Fitting a nanobody to a ROK family protein from Caloramator

The surface that this binder covers is formed mostly by helices, with a short loop at one edge. It mixes greasy patches with polar and acidic ones, so a good partner needs more than one kind of side chain. The target is a ROK family protein from an unclassified Caloramator, perhaps only one domain of it, and the binder is a nanobody. The structures here are models, and each effect comes from comparing a prediction model's interface scores, not from a measurement.

Target sequence: MTIHELSLMGDERAICAINRAAEYLGLAVANLINTFNPQLIVLGGDLIDVNDYYLNGTIENAKKYALPDLYESCTIKRADTKGDAIIKGATVLVLDNLFDNI
Starting nanobody: QVQLVESGGGSVQAGGSLRLSCAASGVTFSNYNTGWFRQAPGKQREFVAAIMWKDGTTYYADSVKGRFTITRDNAKNTMYLQMDSLKPEDTAVYYCNAVVLTPGGYIYVYWGQGTQVTVSS

Structure prediction before any mutation:
Amino acid sequence: MTIHELSLMGDERAICAINRAAEYLGLAVANLINTFNPQLIVLGGDLIDVNDYYLNGTIENAKKYALPDLYESCTIKRADTKGDAIIKGATVLVLDNLFDNI
Amino acid sequence: QVQLVESGGGSVQAGGSLRLSCAASGVTFSNYNTGWFRQAPGKQREFVAAIMWKDGTTYYADSVKGRFTITRDNAKNTMYLQMDSLKPEDTAVYYCNAVVLTPGGYIYVYWGQGTQVTVSS
Repeated sequence: MTIHELSLMGDERAICAINRAAEYLGLAVANLINTFNPQLIVLGGDLIDVNDYYLNGTIENAKKYALPDLYESCTIKRADTKGDAIIKGATVLVLDNLFDNI
Repeated sequence: QVQLVESGGGSVQAGGSLRLSCAASGVTFSNYNTGWFRQAPGKQREFVAAIMWKDGTTYYADSVKGRFTITRDNAKNTMYLQMDSLKPEDTAVYYCNAVVLTPGGYIYVYWGQGTQVTVSS
């Protein structure tokens, strides 16, 4: 059973792992926002692509640590599945492999 | 504040049925994934069933598949576990839960106080 599936079922160890990972990834995203003032951050990775707790947890943590004006001018989203993930302007791509082989 | 309250537990003979309820306040069940766990004496708490907020997809532990049915009544903010063909090994305290993403990005699991189910042979 994957960490994704376990988290949907309320497994506390899976939820704990996701909470910790979302804090770290969110802090990293906030650092990128504060450093580069991007218009767009695109997140990718095995778990971030499918798990809304991880995605939304990451975004909320980025909001907590980013400078408010820079956060509000930046869109954070997961990669588009239609293959139109065209990177424009000041865009940052983040690939998360923390949950390899889940 | 978030409060989950289980009811409907009791004693029943093997082969019997029970229906558990979990009433929620301070949280809207239809916005979150919710489910049931159980803990027998001297054992770890184990997963029983869950229902997803997005599409209502249900998941069951292998030990209860085909015997237990999880449902949700959004109007009453209440979740149910219909337990049929009960076995002595189903004897446990049953807990409901809700998995909630809180402001600031922390995912919190809320638990009820539990309801005792006893199945005698």

Residues are numbered sequentially along each chain. On the target, M1, G10 and D11 lie in loops, while L8, M9, E12, I15, N19, Y53, N56 and E60 lie in helices. In the starting model, the nanobody's CDR2 sets M52 on target L8, Y59 on target M9, and K54 in a salt bridge with target D52. CDR3 does much of the rest: V99 and I107 pack on target Y53, L101 on target N56, Y106 on target N19, and I107 and V109 on target I15. Framework residue F47 also packs on target M9, and framework W111 hydrogen-bonds to target E12.

The first step is a single replacement in CDR2, G56→D. G56→D, binder against the target: a predicted improvement on the running best, so it is carried forward. Neither the old glycine nor the new aspartate makes a steady contact with the target, so position 56 itself doesn't explain the gain. Elsewhere, binder N33 now packs on target Y53 and binder Y59 on target L8, which may be an indirect part of it.

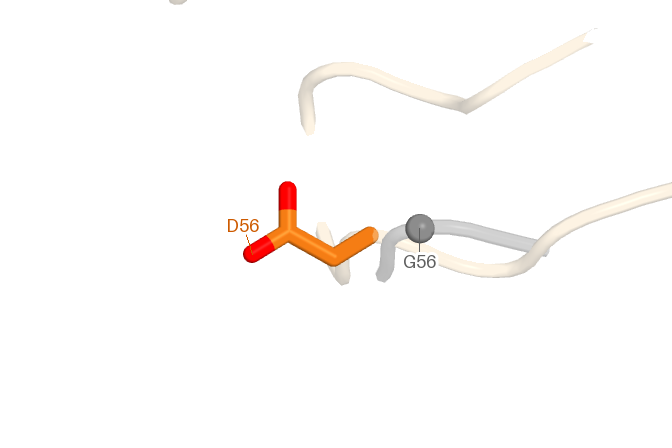
G56→D in close-up, with the old side chain gray and the new one orange; target residues would be blue, but none is close enough to be drawn. Throughout, dashed lines are the polar contacts of just the one model drawn; some don't hold up in repeat predictions, and the text doesn't count them.

The next step combines W53→E and T57→G in CDR2 with L101→P in CDR3. The predicted affinity of this triple variant, set against the running best, comes out ahead, and all three replacements are kept. W53 only grazed target D52 and Y53, and E53 has no steady contact; position 57 has none before or after. The visible change is at 101, where leucine sat on target N56 and proline sits on target Y53. Binder N33 also trades a backbone hydrogen bond to target Y53 for a side-chain one, and F37 packs on target G10. Since the three came together, the gain can't yet be assigned to any one.

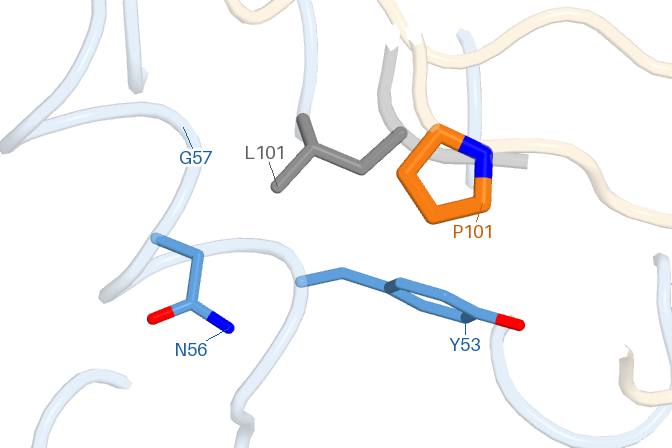
L101→P in close-up, with target residues Y53, N56 and G57.

Now Y106→N, in CDR3. Here's the takeaway for Y106→N: predicted binding deteriorates, and the running best stays as it was. Y106 lies against target N19, whereas the asparagine hardly reaches it. The likely reason is size: asparagine is much smaller than tyrosine and has no aromatic ring to cover the same surface.

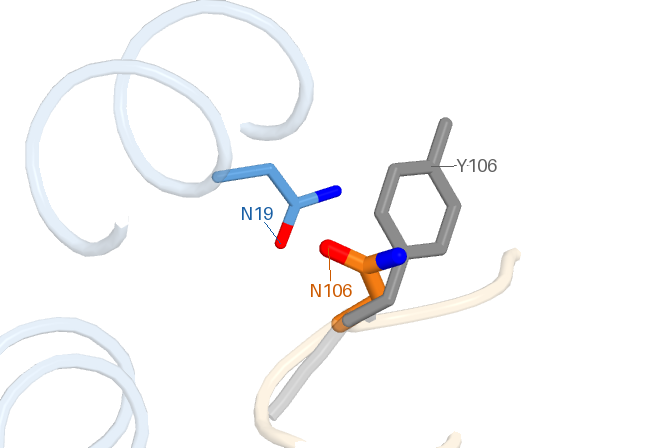
Y106→N in close-up, with target residue N19.

The following step makes three replacements: M52→F in CDR2, and T102→S and V109→P in CDR3. There is reason to expect that this combination makes binding to the target much weaker, so it is dropped. The contacts give little warning. F52 still covers target L8 and adds M9, P109 stays on target I15, position 102 has no steady contact either way, and N33 even gains packing on target L8. The listed contacts don't explain the loss, and nothing here separates the three replacements.

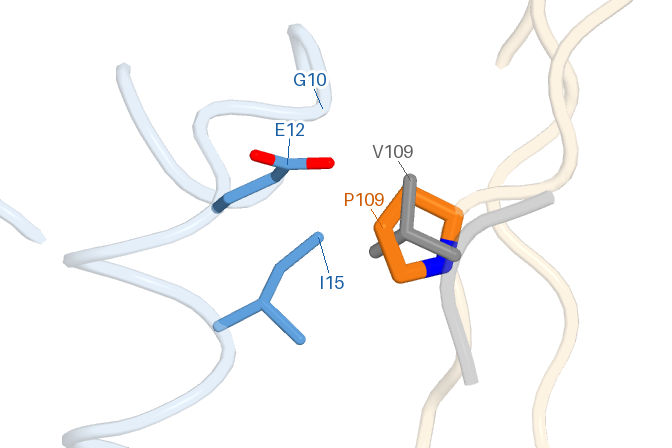
V109→P in close-up, with target residues G10, E12 and I15.

Three neighbors in CDR3 change next: P103→R, G105→Y and Y106→F. Together, applied to this binder, they are predicted to yield a much looser binder of the target, and the running best stands. Y105 does pack on target N56 and E60, where glycine made only light contact. But F106 leaves target N19 and merely brushes Y53, R103 loses a slight touch on target E60, and N33's hydrogen bond to target Y53 disappears, as does the backbone hydrogen bond from I107 to target N19. New contacts, including N97 bonding to the backbone of target M9, don't make up for this in the prediction. One plausible reading is that bulk at 105 disturbs its neighbors, though the replacements can't be separated.

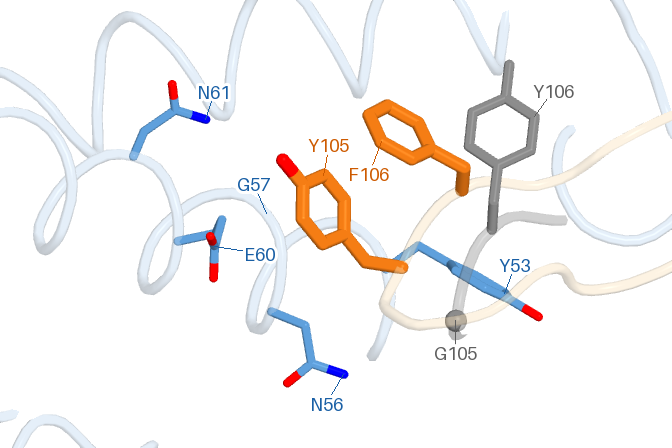
G105→Y and Y106→F in close-up, with the old binder laid onto the new pose and target residues Y53, N56, G57, E60 and N61.

In CDR2, the next replacement is Y59→Q. Y59→Q, binder against the target: no real change from the running best is predicted, so Y59 stays. The tyrosine packs on target M9, and the glutamine makes only slight contact with it. Losing most of an aromatic contact at no predicted cost suggests that this one adds little, perhaps because framework F47 also covers M9.

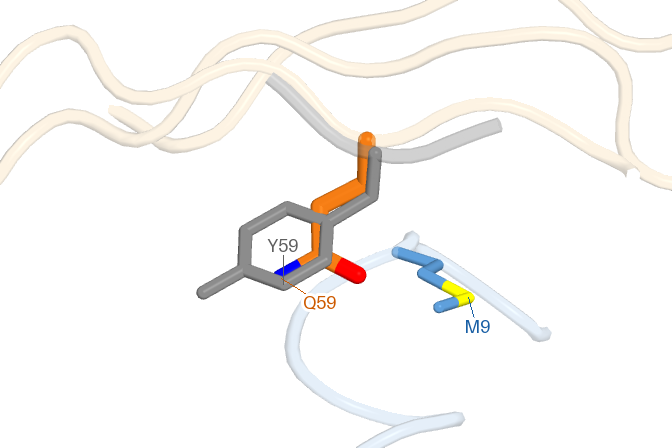
Y59→Q in close-up, with target residue M9.

Position 106 returns with Y106→P. The predicted affinity of the Y106→P variant, set against the running best, comes out far behind, and it is not kept. Proline, like asparagine before it, is too small to do more than graze target N19. The hydrogen bonds from N33 to target Y53 and from W111 to target E12 are also lost. R45 forms a new salt bridge with target E12, yet the prediction still falls. Proline's rigid backbone may add to the damage in this loop.

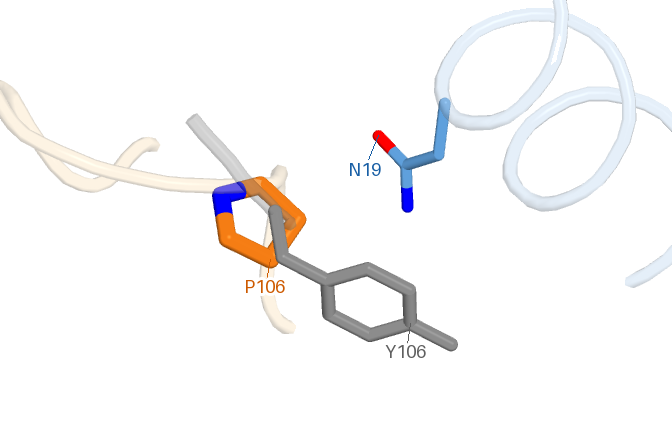
Y106→P in close-up, with target residue N19.

I107→L exchanges two greasy side chains of equal size in CDR3. Here's the takeaway for I107→L: predicted binding deteriorates badly, and isoleucine remains. Leucine keeps the packing on target I15 and Y53, and the backbone hydrogen bond to target N19 survives. The one listed loss is nearby, where V99 no longer packs on target Y53. The difference is probably one of shape, since isoleucine branches right beside the backbone and leucine one carbon further out.

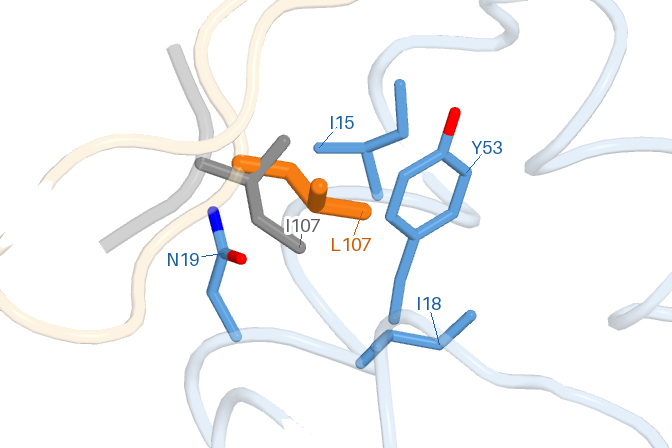
I107→L in close-up, with target residues I15, I18, N19 and Y53.

Next comes G104→P, also in CDR3. There is reason to expect that G104→P makes binding to the target much weaker, and the running best is unchanged. Both residues only skim target E60, N61 and K64, so the contacts don't account for the drop. A reasonable inference is that the loop needs glycine's flexibility here, which proline takes away.

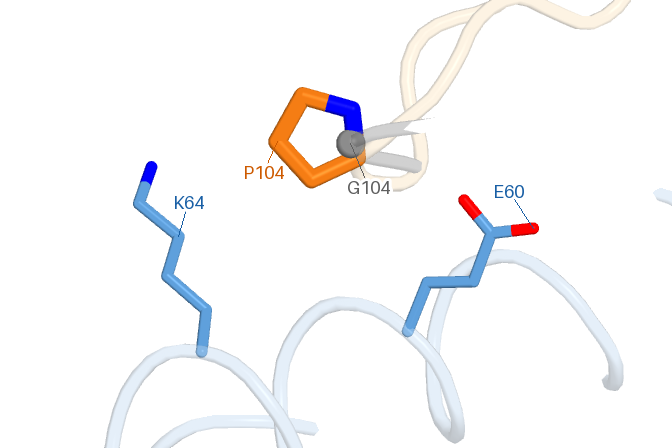
G104→P in close-up, with target residues E60 and K64.

P101→L puts the starting design's leucine back while leaving everything else in place. P101→L, applied to this binder, is predicted to yield a much looser binder of the target, so proline stays. The side chain moves from target Y53 back to target N56. V99 gains a backbone hydrogen bond to target Y53 and I107 packs on target N19, but neither rescues the prediction. This isolates position 101 from the earlier triple change: in this setting, proline is strongly preferred to leucine. Greasy leucine may simply be a poor match for a polar asparagine.

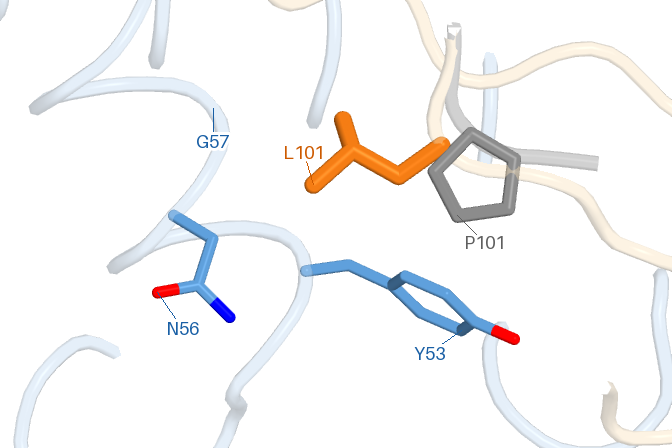
P101→L in close-up, with target residues Y53, N56 and G57.

G105→R places a long, positive side chain in CDR3. G105→R, binder against the target: a predicted regression from the running best, and it is set aside. The charge finds a partner, as R105 forms a salt bridge with target E60. But the whole pose shifts, and N33, V99 and P101 all lose their contacts with target Y53. The new salt bridge probably costs more in displaced neighbors than it returns.

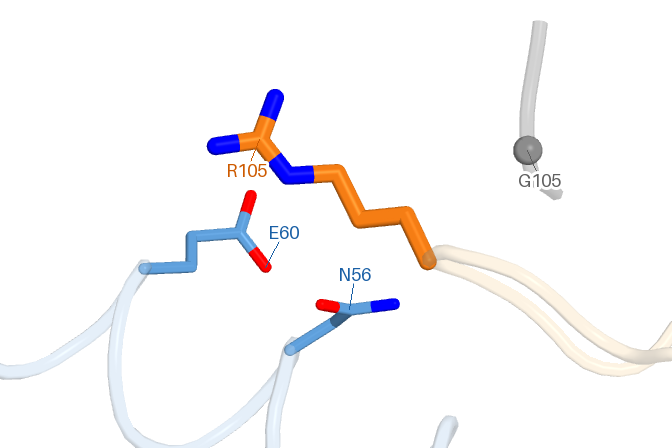
G105→R in close-up, with the old binder laid onto the new pose and target residues N56 and E60.

Another triple follows: F29→L in CDR1, D56→G in CDR2, which undoes the first step, and I107→L in CDR3. The predicted affinity of this variant, set against the running best, comes out far behind, and none of it is kept. Positions 29 and 56 have no steady contact before or after, and L107 repeats the contacts of I107. Because I107→L was already strongly unfavorable alone, it could account for much of the loss; what the other two contribute remains unknown.

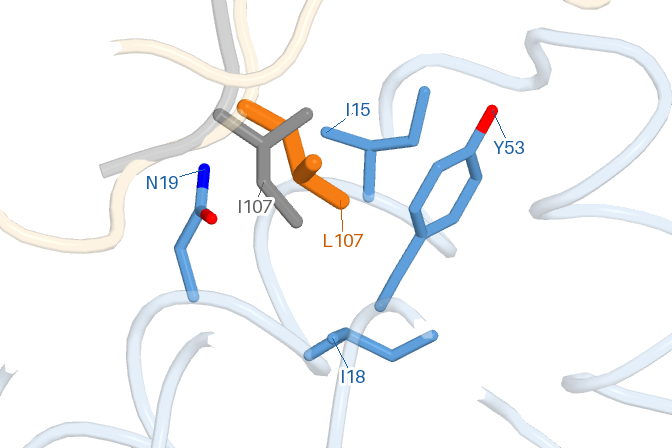
I107→L in close-up, with target residues I15, I18, N19 and Y53.

At position 101 of CDR3, the replacement is now P101→R. Here's the takeaway for P101→R: predicted binding holds steady, and proline is retained. Arginine leaves target Y53 and packs on target N56, the same residue that leucine met. Its polar, charged group may suit asparagine better than leucine does, which would fit the different results.

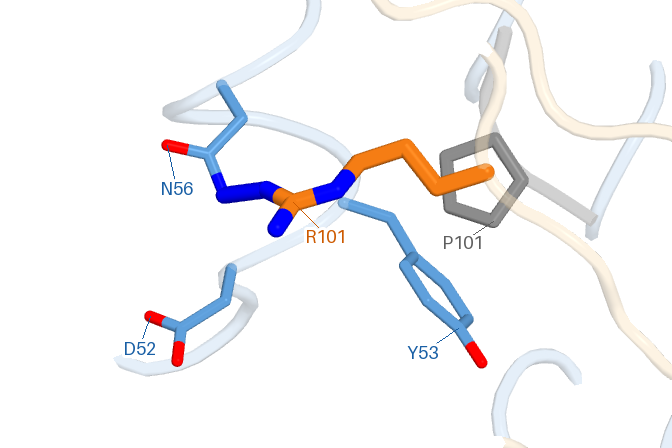
P101→R in close-up, with target residues D52, Y53 and N56.

I107→Y brings an aromatic ring to the center of CDR3's contacts. There is reason to expect that I107→Y makes binding to the target much weaker, so isoleucine stays. Tyrosine keeps target Y53 and the backbone hydrogen bond to target N19, but it loses target I15, and P101 comes away from target Y53. The ring is probably too large for this spot.

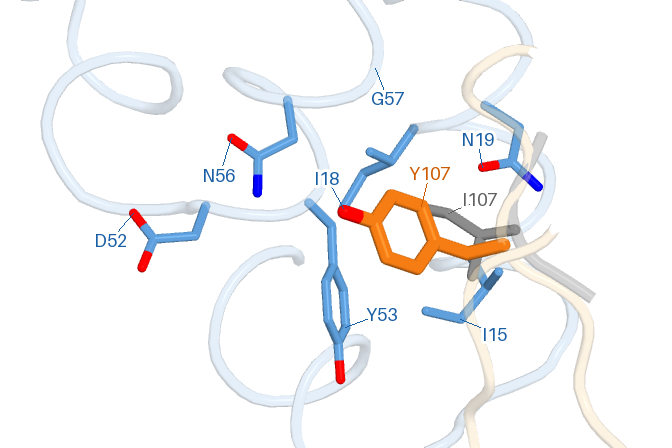
I107→Y in close-up, with target residues I15, I18, N19, D52, Y53, N56 and G57.

The same position then takes a smaller residue, I107→V. I107→V, applied to this binder, is predicted to yield a tighter binder of the target, and it becomes part of the running best. Valine keeps every listed contact: packing on target I15 and Y53, and the backbone hydrogen bond to target N19. It shares isoleucine's branch beside the backbone but is one carbon smaller, so a compact, branched side chain seems to fit best.

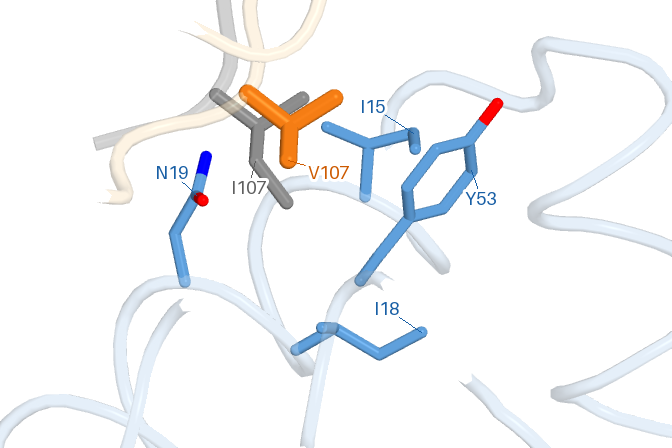
I107→V in close-up, with target residues I15, I18, N19 and Y53.

The next step joins Y59→V in CDR2 with G105→H and Y106→I in CDR3. This triple, binder against the target: a large predicted regression from the running best, and it is not adopted. V59 still packs on target M9, and I106 packs on target N19 and Y53. H105, however, keeps only a light touch on target E60, while F37 loses target G10 and V109 loses target I15. I106 lacks tyrosine's ring and polar group, but the share of each replacement can't be told.

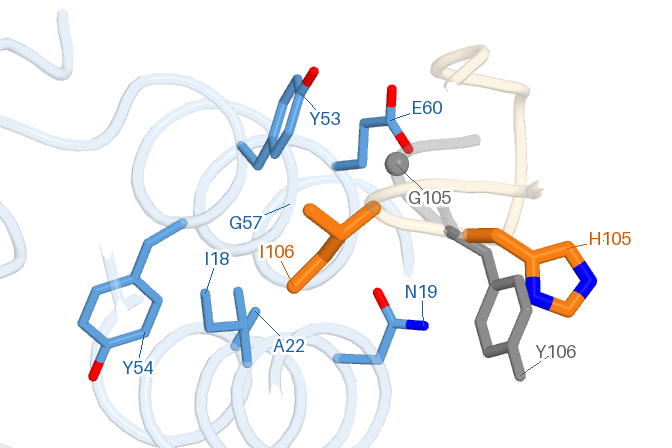
Y106→I and G105→H in close-up, with target residues I18, N19, A22, Y53, Y54, G57 and E60.

With the steps complete, the overall best is the design from I107→V. It differs from the start by W53→E, G56→D, T57→G, L101→P and I107→V, and is predicted to bind far better than the start.

Final nanobody: QVQLVESGGGSVQAGGSLRLSCAASGVTFSNYNTGWFRQAPGKQREFVAAIMEKDDGTYYADSVKGRFTITRDNAKNTMYLQMDSLKPEDTAVYYCNAVVPTPGGYVYVYWGQGTQVTVSS

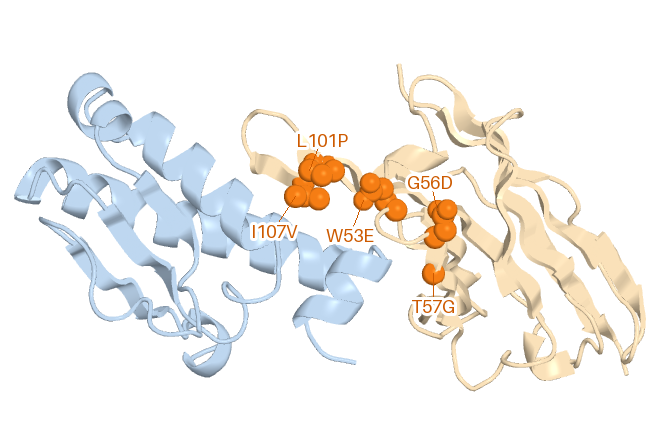
The whole final complex, with the target pale blue, the binder pale orange, and the side chains that differ from the start as orange spheres.

What does this target want from a binder? The predictions favor a CDR3 that fits closely over target I15, N19 and Y53. Position 107 carries much of this and wants a small, greasy side chain branched beside the backbone: valine over isoleucine, with leucine and tyrosine far behind. Position 106 favors tyrosine against target N19. Asparagine and proline are worse alone, and phenylalanine and isoleucine appear only in combinations that fail. Position 101 accepts proline or arginine but not leucine.

Glycine is favored at 104, where proline is costly, and at 105, where arginine is worse alone and tyrosine and histidine come only in losing combinations. Around the edge, greasy residues at 47 and 52 cover target M9 and L8, N33 and W111 hydrogen-bond to target Y53 and E12, and position 59 tolerates a polar glutamine. Aspartate at 56 helps for reasons the contacts don't show.

Above all, the predictions advise against bulk or stiffness in the CDR3 loop, and against judging a replacement by one new contact. A fresh salt bridge did not help when the neighboring contacts with target Y53 were lost.